Biochemist: The target is a DUF6973 domain-containing protein from Streptomyces: MPSKAWRANPPVQGRRIARRQRPGPPCDAAQLRQGSLPGRTLFQGTGDAFRHCYWNALMEVFVDHETAYEVATRHESQSRGVDKEMDLKNNKKGREIGRYYKARYSKAEAYKKTRSSCKSHVSKGKLWIIKNGNLVRSNA

The starting minibinder is: MSKKDKIKILEQAINDLEERIREASEQLKRDDTSEEEKEDLREVIRDLYIAKQDLKEFKEEVEKQ

A model of the two together, with the target as the first chain:
Amino acid sequence: MPSKAWRANPPVQGRRIARRQRPGPPCDAAQLRQGSLPGRTLFQGTGDAFRHCYWNALMEVFVDHETAYEVATRHESQSRGVDKEMDLKNNKKGREIGRYYKARYSKAEAYKKTRSSCKSHVSKGKLWIIKNGNLVRSNA
Amino acid sequence: MSKKDKIKILEQAINDLEERIREASEQLKRDDTSEEEKEDLREVIRDLYIAKQDLKEFKEEVEKQ
Repeated sequence: MPSKAWRANPPVQGRRIARRQRPGPPCDAAQLRQGSLPGRTLFQGTGDAFRHCYWNALMEVFVDHETAYEVATRHESQSRGVDKEMDLKNNKKGREIGRYYKARYSKAEAYKKTRSSCKSHVSKGKLWIIKNGNLVRSNA
Repeated sequence: MSKKDKIKILEQAINDLEERIREASEQLKRDDTSEEEKEDLREVIRDLYIAKQDLKEFKEEVEKQ
């Protein structure tokens, strides 16, 4: 399985897959347009931190901890260095958030509450981003 | 966990995600949903859809093992 580029940044010659350039989801174009977030938020930034957090939270809510960990780790298998460290840390936090809400709420509620929690974690510096090649807190 | 058990878990999760997408999509269509909530719902639907597609791809990989 390829790296996170598989889903968010698929690597490939013209097969930068529909989900990145023209994803299948029923979303308006403004949600999918590159550059809709400040500079590095789509890559290495707060947007990336949020997406890793929430994706992992969704996996915990809808699947199970072991499978969520396996899927997330396989997505990062081709990542290297500081980017991999950032993604693994944000993935782990997302799984923790997902487990917390799964234990307390139905799936129909938990997926919404985990989203709010991941947004709060970004703003409070509880997730990780890269600035100037360095791993720093998400509110730095 | 057996291959067969893992596939069943993935199928259930995919079905659950589809149901949440349907519910969010219906909320998006309601006249009493604010424009702020509609924008948030579009983002939620996108994220749920991405999660669903990733589970489908992972299920295919498990099936090939």

Structural biologist: Every structure and change in binding here is a prediction, not a measurement.

Biochemist: In the binder, E39 has no steady partner, while L55 rests against target M59 and V63. Could E39N/L55K cost the binder some of its grip?

Structural biologist: Yes, the predicted grip loosens sharply, so we keep the starting design. The variant can't be placed reliably on the target. I suspect the cost of burying lysine's charge in a greasy patch, though the mutations aren't separated.

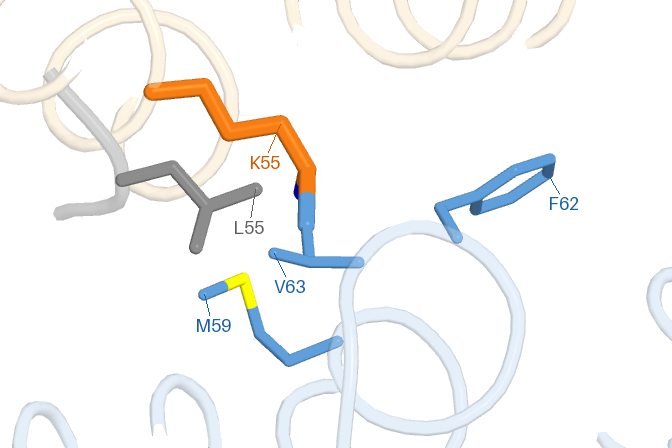
L55K is shown with the old side chain gray, the new one orange, and target M59, F62 and V63 blue. These views use one predicted model apiece and draw its polar contacts as dashes; the description keeps to bonds found in a majority of the models.

Biochemist: Binder F58 touches target E70, V71 and R74, and binder E61 forms a salt bridge with that arginine. Would F58Y/E61Y be an upgrade?

Structural biologist: Yes, a predicted upgrade, and it becomes the working design. The binder shifts, with Y58 meeting target T67 and V71 and hydrogen-bonding to E70, while Y61 lies against target R74. Tyrosine's added hydroxyl may help at 58, but neither mutation can take sole credit.

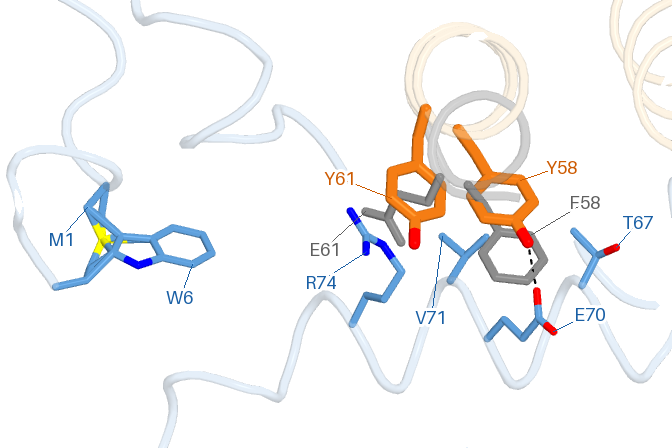
F58Y/E61Y is shown with target T67, E70, V71 and R74.

Biochemist: Binder L17 touches target F62, and L55 meets target M59 and V63. Does L17M/L55K improve binding?

Structural biologist: No, predicted binding is far worse, with no trustworthy placement. Both variants containing L55K fare this way, which casts suspicion on the lysine.

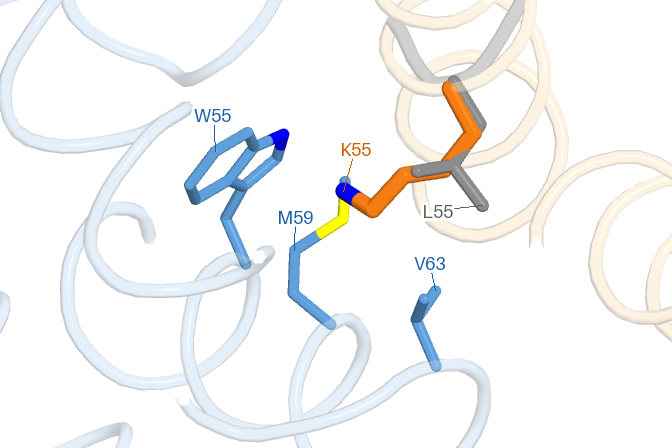
L55K is overlaid on the earlier pose beside target W55, M59 and V63.

Biochemist: Binder D47 touches target Y54 and pairs with target R115. Could D47M weaken the grip?

Structural biologist: No, the modelled grip tightens, and D47M joins the working design. M47 nestles against target R51, Y54 and W55, a largely aromatic surface that probably suits a flexible nonpolar chain better than a carboxylate. As the binder resettles, its E43 reaches target F50, while its D40 loses a salt bridge to target K119.

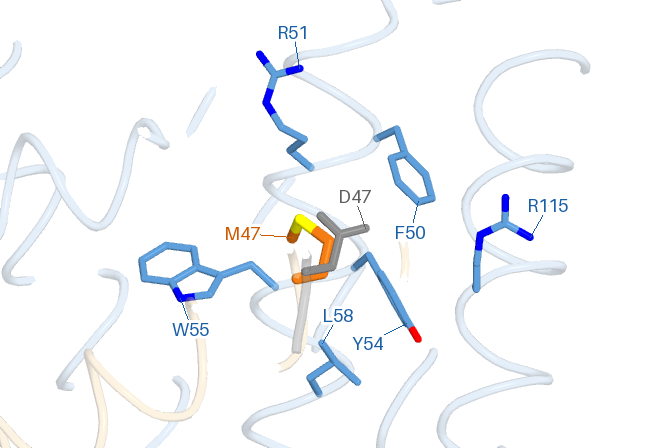
D47M is shown with target R51, Y54, W55 and R115.

Biochemist: Binder L17 and R20 both touch target F62, and R20 also meets target Y111. Suppose someone swaps in L17M/R20W. Is that an upgrade?

Structural biologist: No, a large predicted downgrade. Both positions keep their partners and W20 adds target A108, but the binder moves and its L48 loses target Y111. The bulky tryptophan may disturb the fit, though methionine could share the blame.

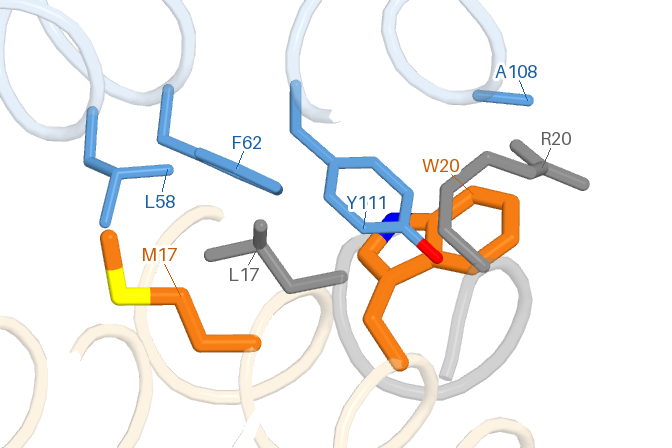
L17M/R20W is shown with target L58, F62, A108 and Y111.

Biochemist: Binder R46 has no lasting contact with the target. Does R46G improve binding?

Structural biologist: No, it's predicted to be roughly neutral. Glycine finds no partner either, so this side chain seems to contribute little.

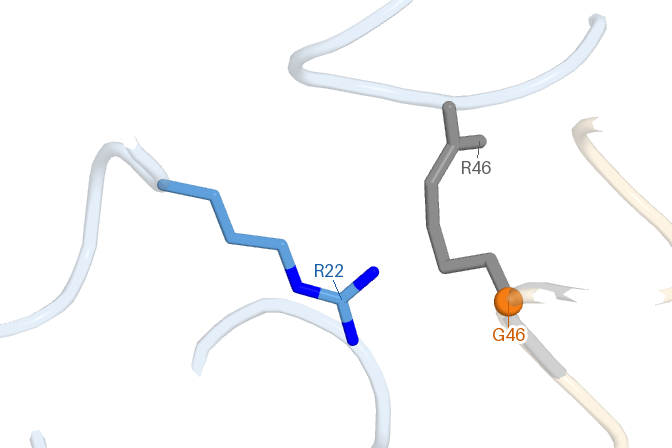
R46G is shown near target R22, with the old binder overlaid on the new pose.

Biochemist: Binder R46 is free, and Y61 now only grazes target E70 and R74. Could R46V/Y61Q cost some grip?

Structural biologist: No, the computed grip stays as before. V46 reaches target L32 and L37, and Q61 hydrogen-bonds to target R74. Tyrosine may be dispensable at 61, unless the two effects cancel.

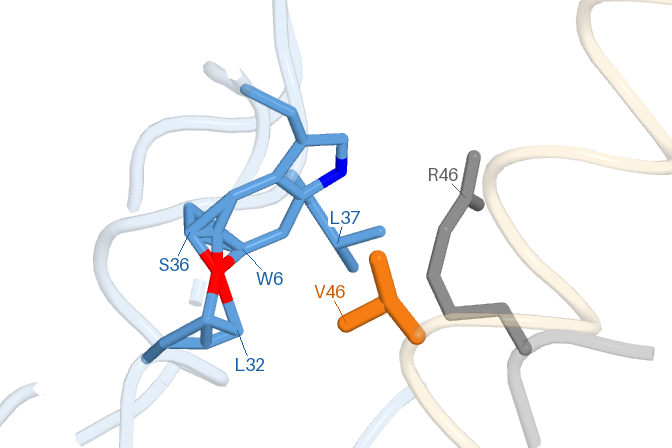
R46V is shown with target W6, L32, S36 and L37.

Biochemist: Neither R46 nor E57 of the binder has a steady target partner. Would R46K/E57Q be an upgrade?

Structural biologist: No, more of a wash in the predictions. Neither replacement engages the target, which probably explains it.

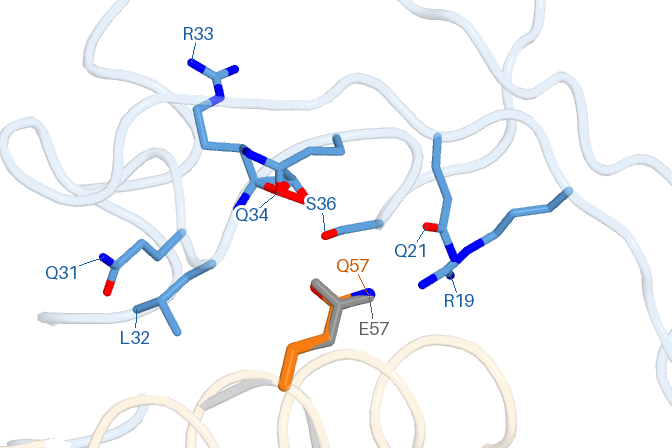
E57Q is shown near target Q31, L32 and R33, with the old binder overlaid on the new pose.

Biochemist: Binder L48 sits against target L58 and Y111. Does L48M improve binding?

Structural biologist: No, expected binding is about the same. Methionine keeps both partners, so a similarly sized nonpolar chain apparently does the same job.

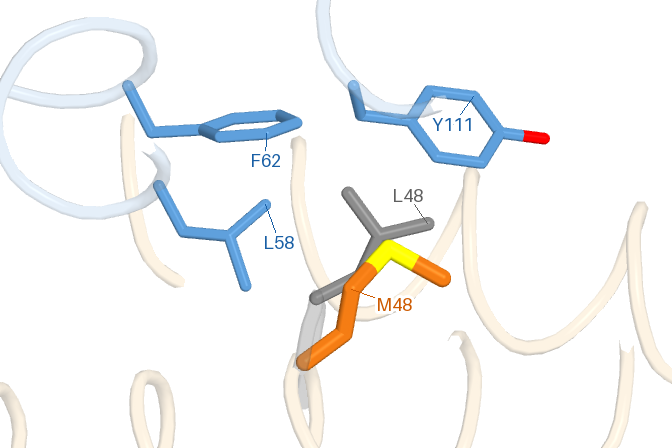
L48M is shown with target L58, F62 and Y111.

Biochemist: Binder E43 touches target F50 and forms salt bridges with target R115 and K119. Could E43D loosen the grip?

Structural biologist: No, the predicted grip holds. The shorter aspartate retains only the bridge to R115, suggesting that this pairing is enough here.

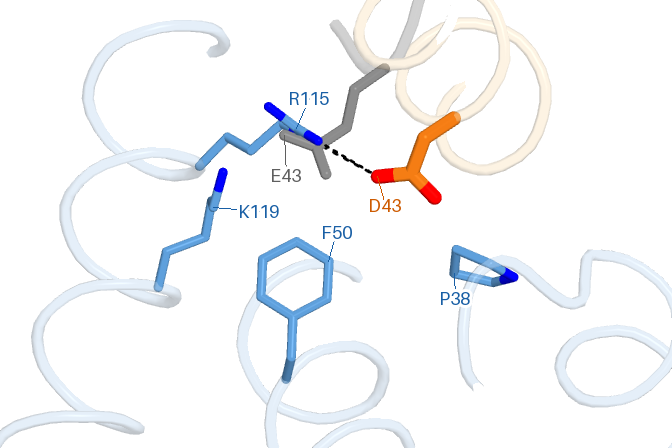
E43D is shown with target F50, R115 and K119.

Biochemist: Binder R42 has no steady partner, and V44 touches target Y111. Suppose we swap in R42Q/V44F. An upgrade?

Structural biologist: No, a steep downgrade in predicted binding. Q42 stays free and F44 contacts target Y54, Y111 and R115, but binder E43 loses both salt bridges. The larger ring plausibly pushes that charged cluster apart, although V44F isn't tried alone.

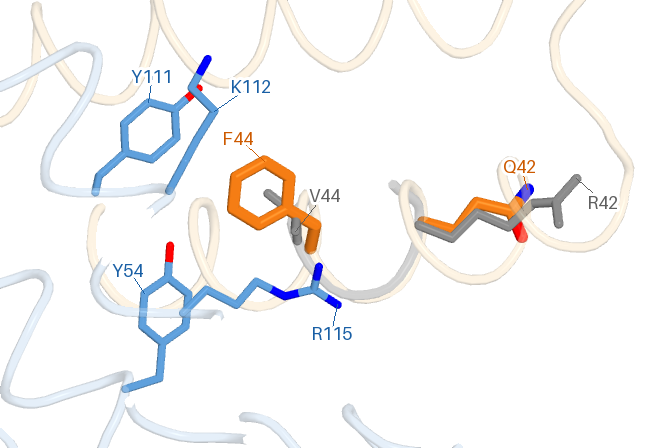
R42Q/V44F is shown with target Y54, Y111 and R115, with the old binder overlaid on the new pose.

Biochemist: Binder E57 makes no regular contact. Does E57Y improve binding?

Structural biologist: No, the computed effect is roughly neutral. Y57 reaches target W6 and N9, and binder D54 gains target A8 and N9. The contacts don't explain why this brings no benefit.

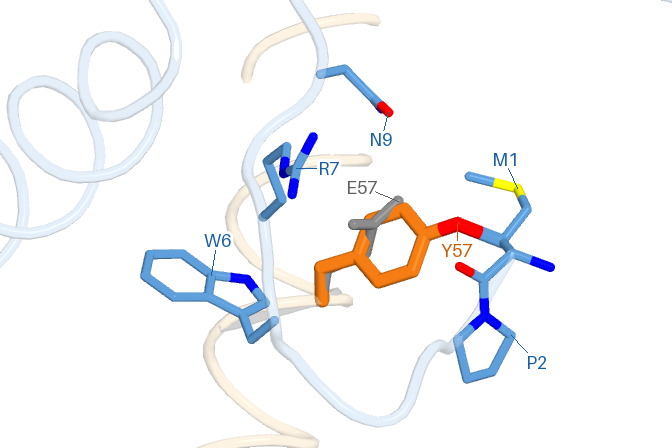
E57Y is shown with target W6 and N9, with the old binder overlaid on the new pose.

Biochemist: Back at the binder's unpartnered R46, could R46M cost any grip?

Structural biologist: No, the modelled grip is much as before. Methionine touches target L32, but that contact seems too peripheral to matter.

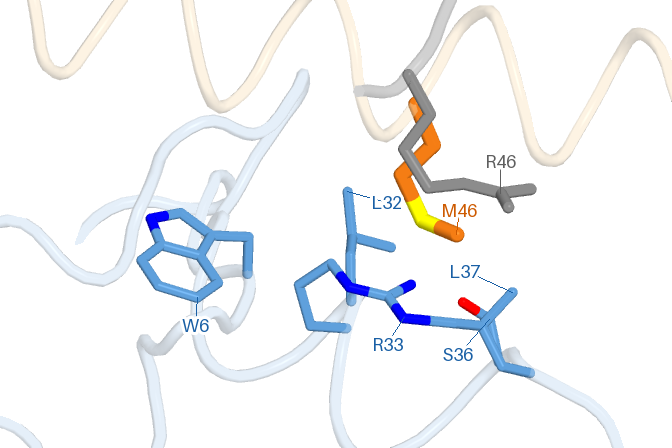
R46M is shown with target L32, R33, S36 and L37.

Biochemist: Binder L17 leans on target F62, while binder R42 is free. Would L17R/R42W be an upgrade?

Structural biologist: No, a severe predicted downgrade, with no dependable arrangement of the complex. Putting a charge against the target's F62 is the likelier cause, but I can't rule out the tryptophan.

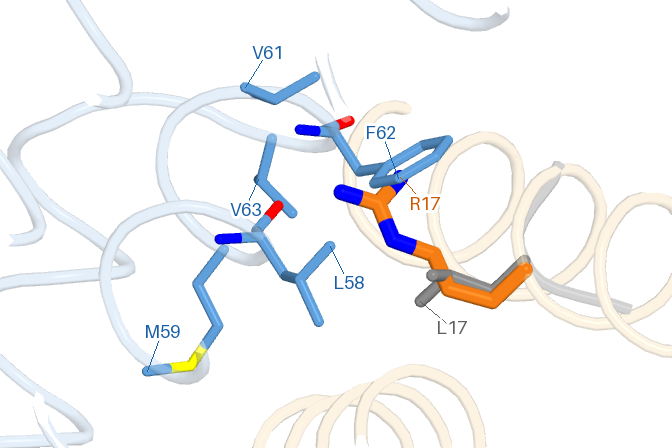
L17R is overlaid on the earlier pose beside target L58, M59 and F62.

Biochemist: Binder D16 touches target F62 and forms a salt bridge with target K107. Does D16L improve binding?

Structural biologist: No, it makes predicted binding much worse. Leucine still touches F62 but can't pair with K107, and the shifted binder brings its R46 near the like charge of target R51. Losing the salt bridge is probably the main cost.

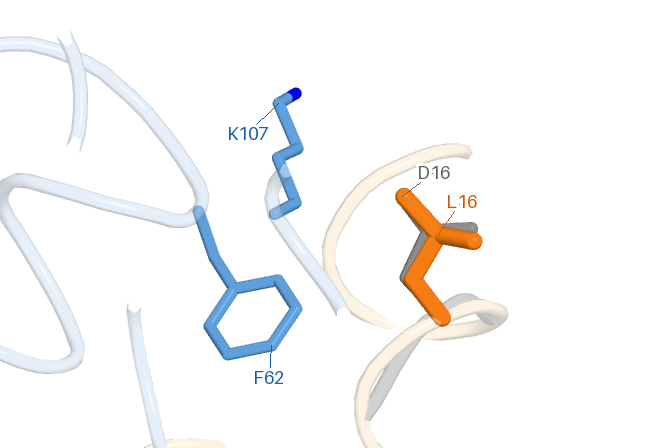
D16L is shown with target F62 and K107, with the old binder overlaid on the new pose.

Biochemist: Binder R20 lies against target F62 and Y111, and binder E57 is free. Could R20Q/E57Y weaken the grip?

Structural biologist: No, the expected grip is about unchanged. Q20 keeps both partners and adds target A108, while Y57 just brushes target W6. Position 20 seems not to need a positive charge.

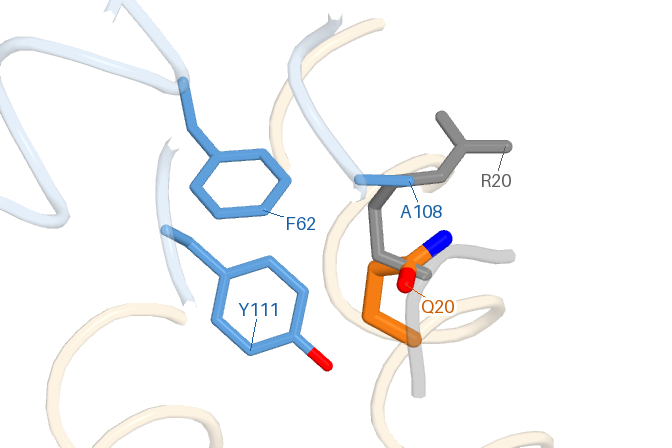
R20Q is shown with target F62, A108 and Y111.

Biochemist: Binder L55 is tucked against target M59 and V63. Suppose someone swaps in L55E. Is that an upgrade?

Structural biologist: No, a large predicted downgrade, and the binder has no convincing placement. Together with the lysine variants, this suggests that the patch rejects charge of either sign.

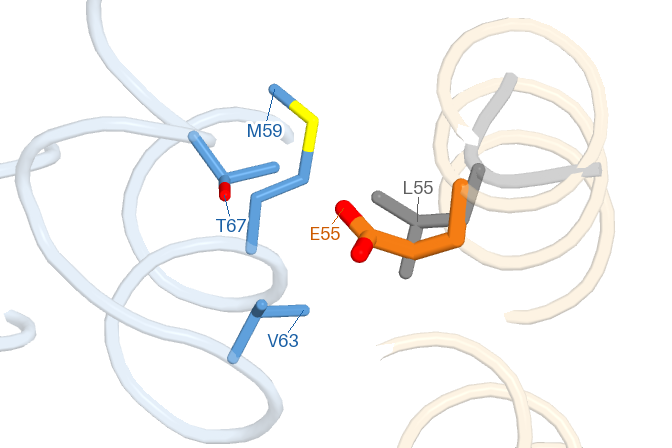
L55E is overlaid on the earlier pose beside target M59, V63 and T67.

Biochemist: Which design comes out best overall?

Structural biologist: The predictions favor the working design, carrying D47M/F58Y/E61Y: MSKKDKIKILEQAINDLEERIREASEQLKRDDTSEEEKEDLREVIRMLYIAKQDLKEYKEYVEKQ

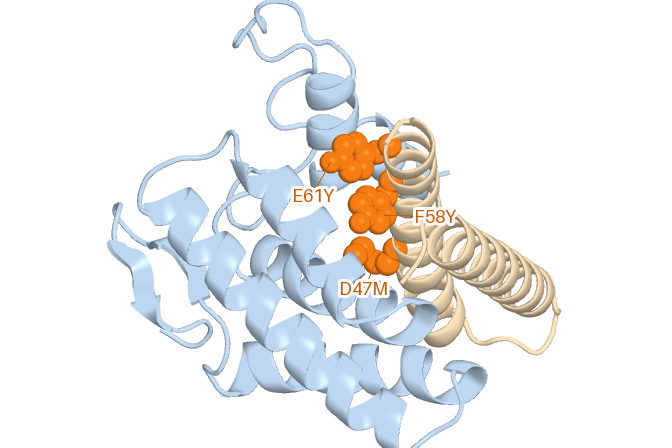
The final complex shows the target in pale blue and the binder in pale orange, with D47M/F58Y/E61Y as orange spheres.

Biochemist: So what does this target want from a binder?

Structural biologist: The predictions favor a nonpolar core: binder L17 against target F62, M47 against target Y54 and W55, leucine or methionine at 48 against target L58 and Y111, and L55 against target M59 and V63. Around it they favor acidic side chains, with binder D16 facing target K107 and glutamate or aspartate at 43 facing target R115. Binder Y58 offers a hydrogen bond to target E70, though its benefit appears only in combination with E61Y.

They disfavor charge at binder position 55 and probably 17, and losing the acid at 16. Large rings at 20 and 44 look risky, on the evidence of paired mutations. Positions 42 and 39 are never varied alone, while 46 and 57 tolerate change but offer no predicted gain, even when they make new contacts.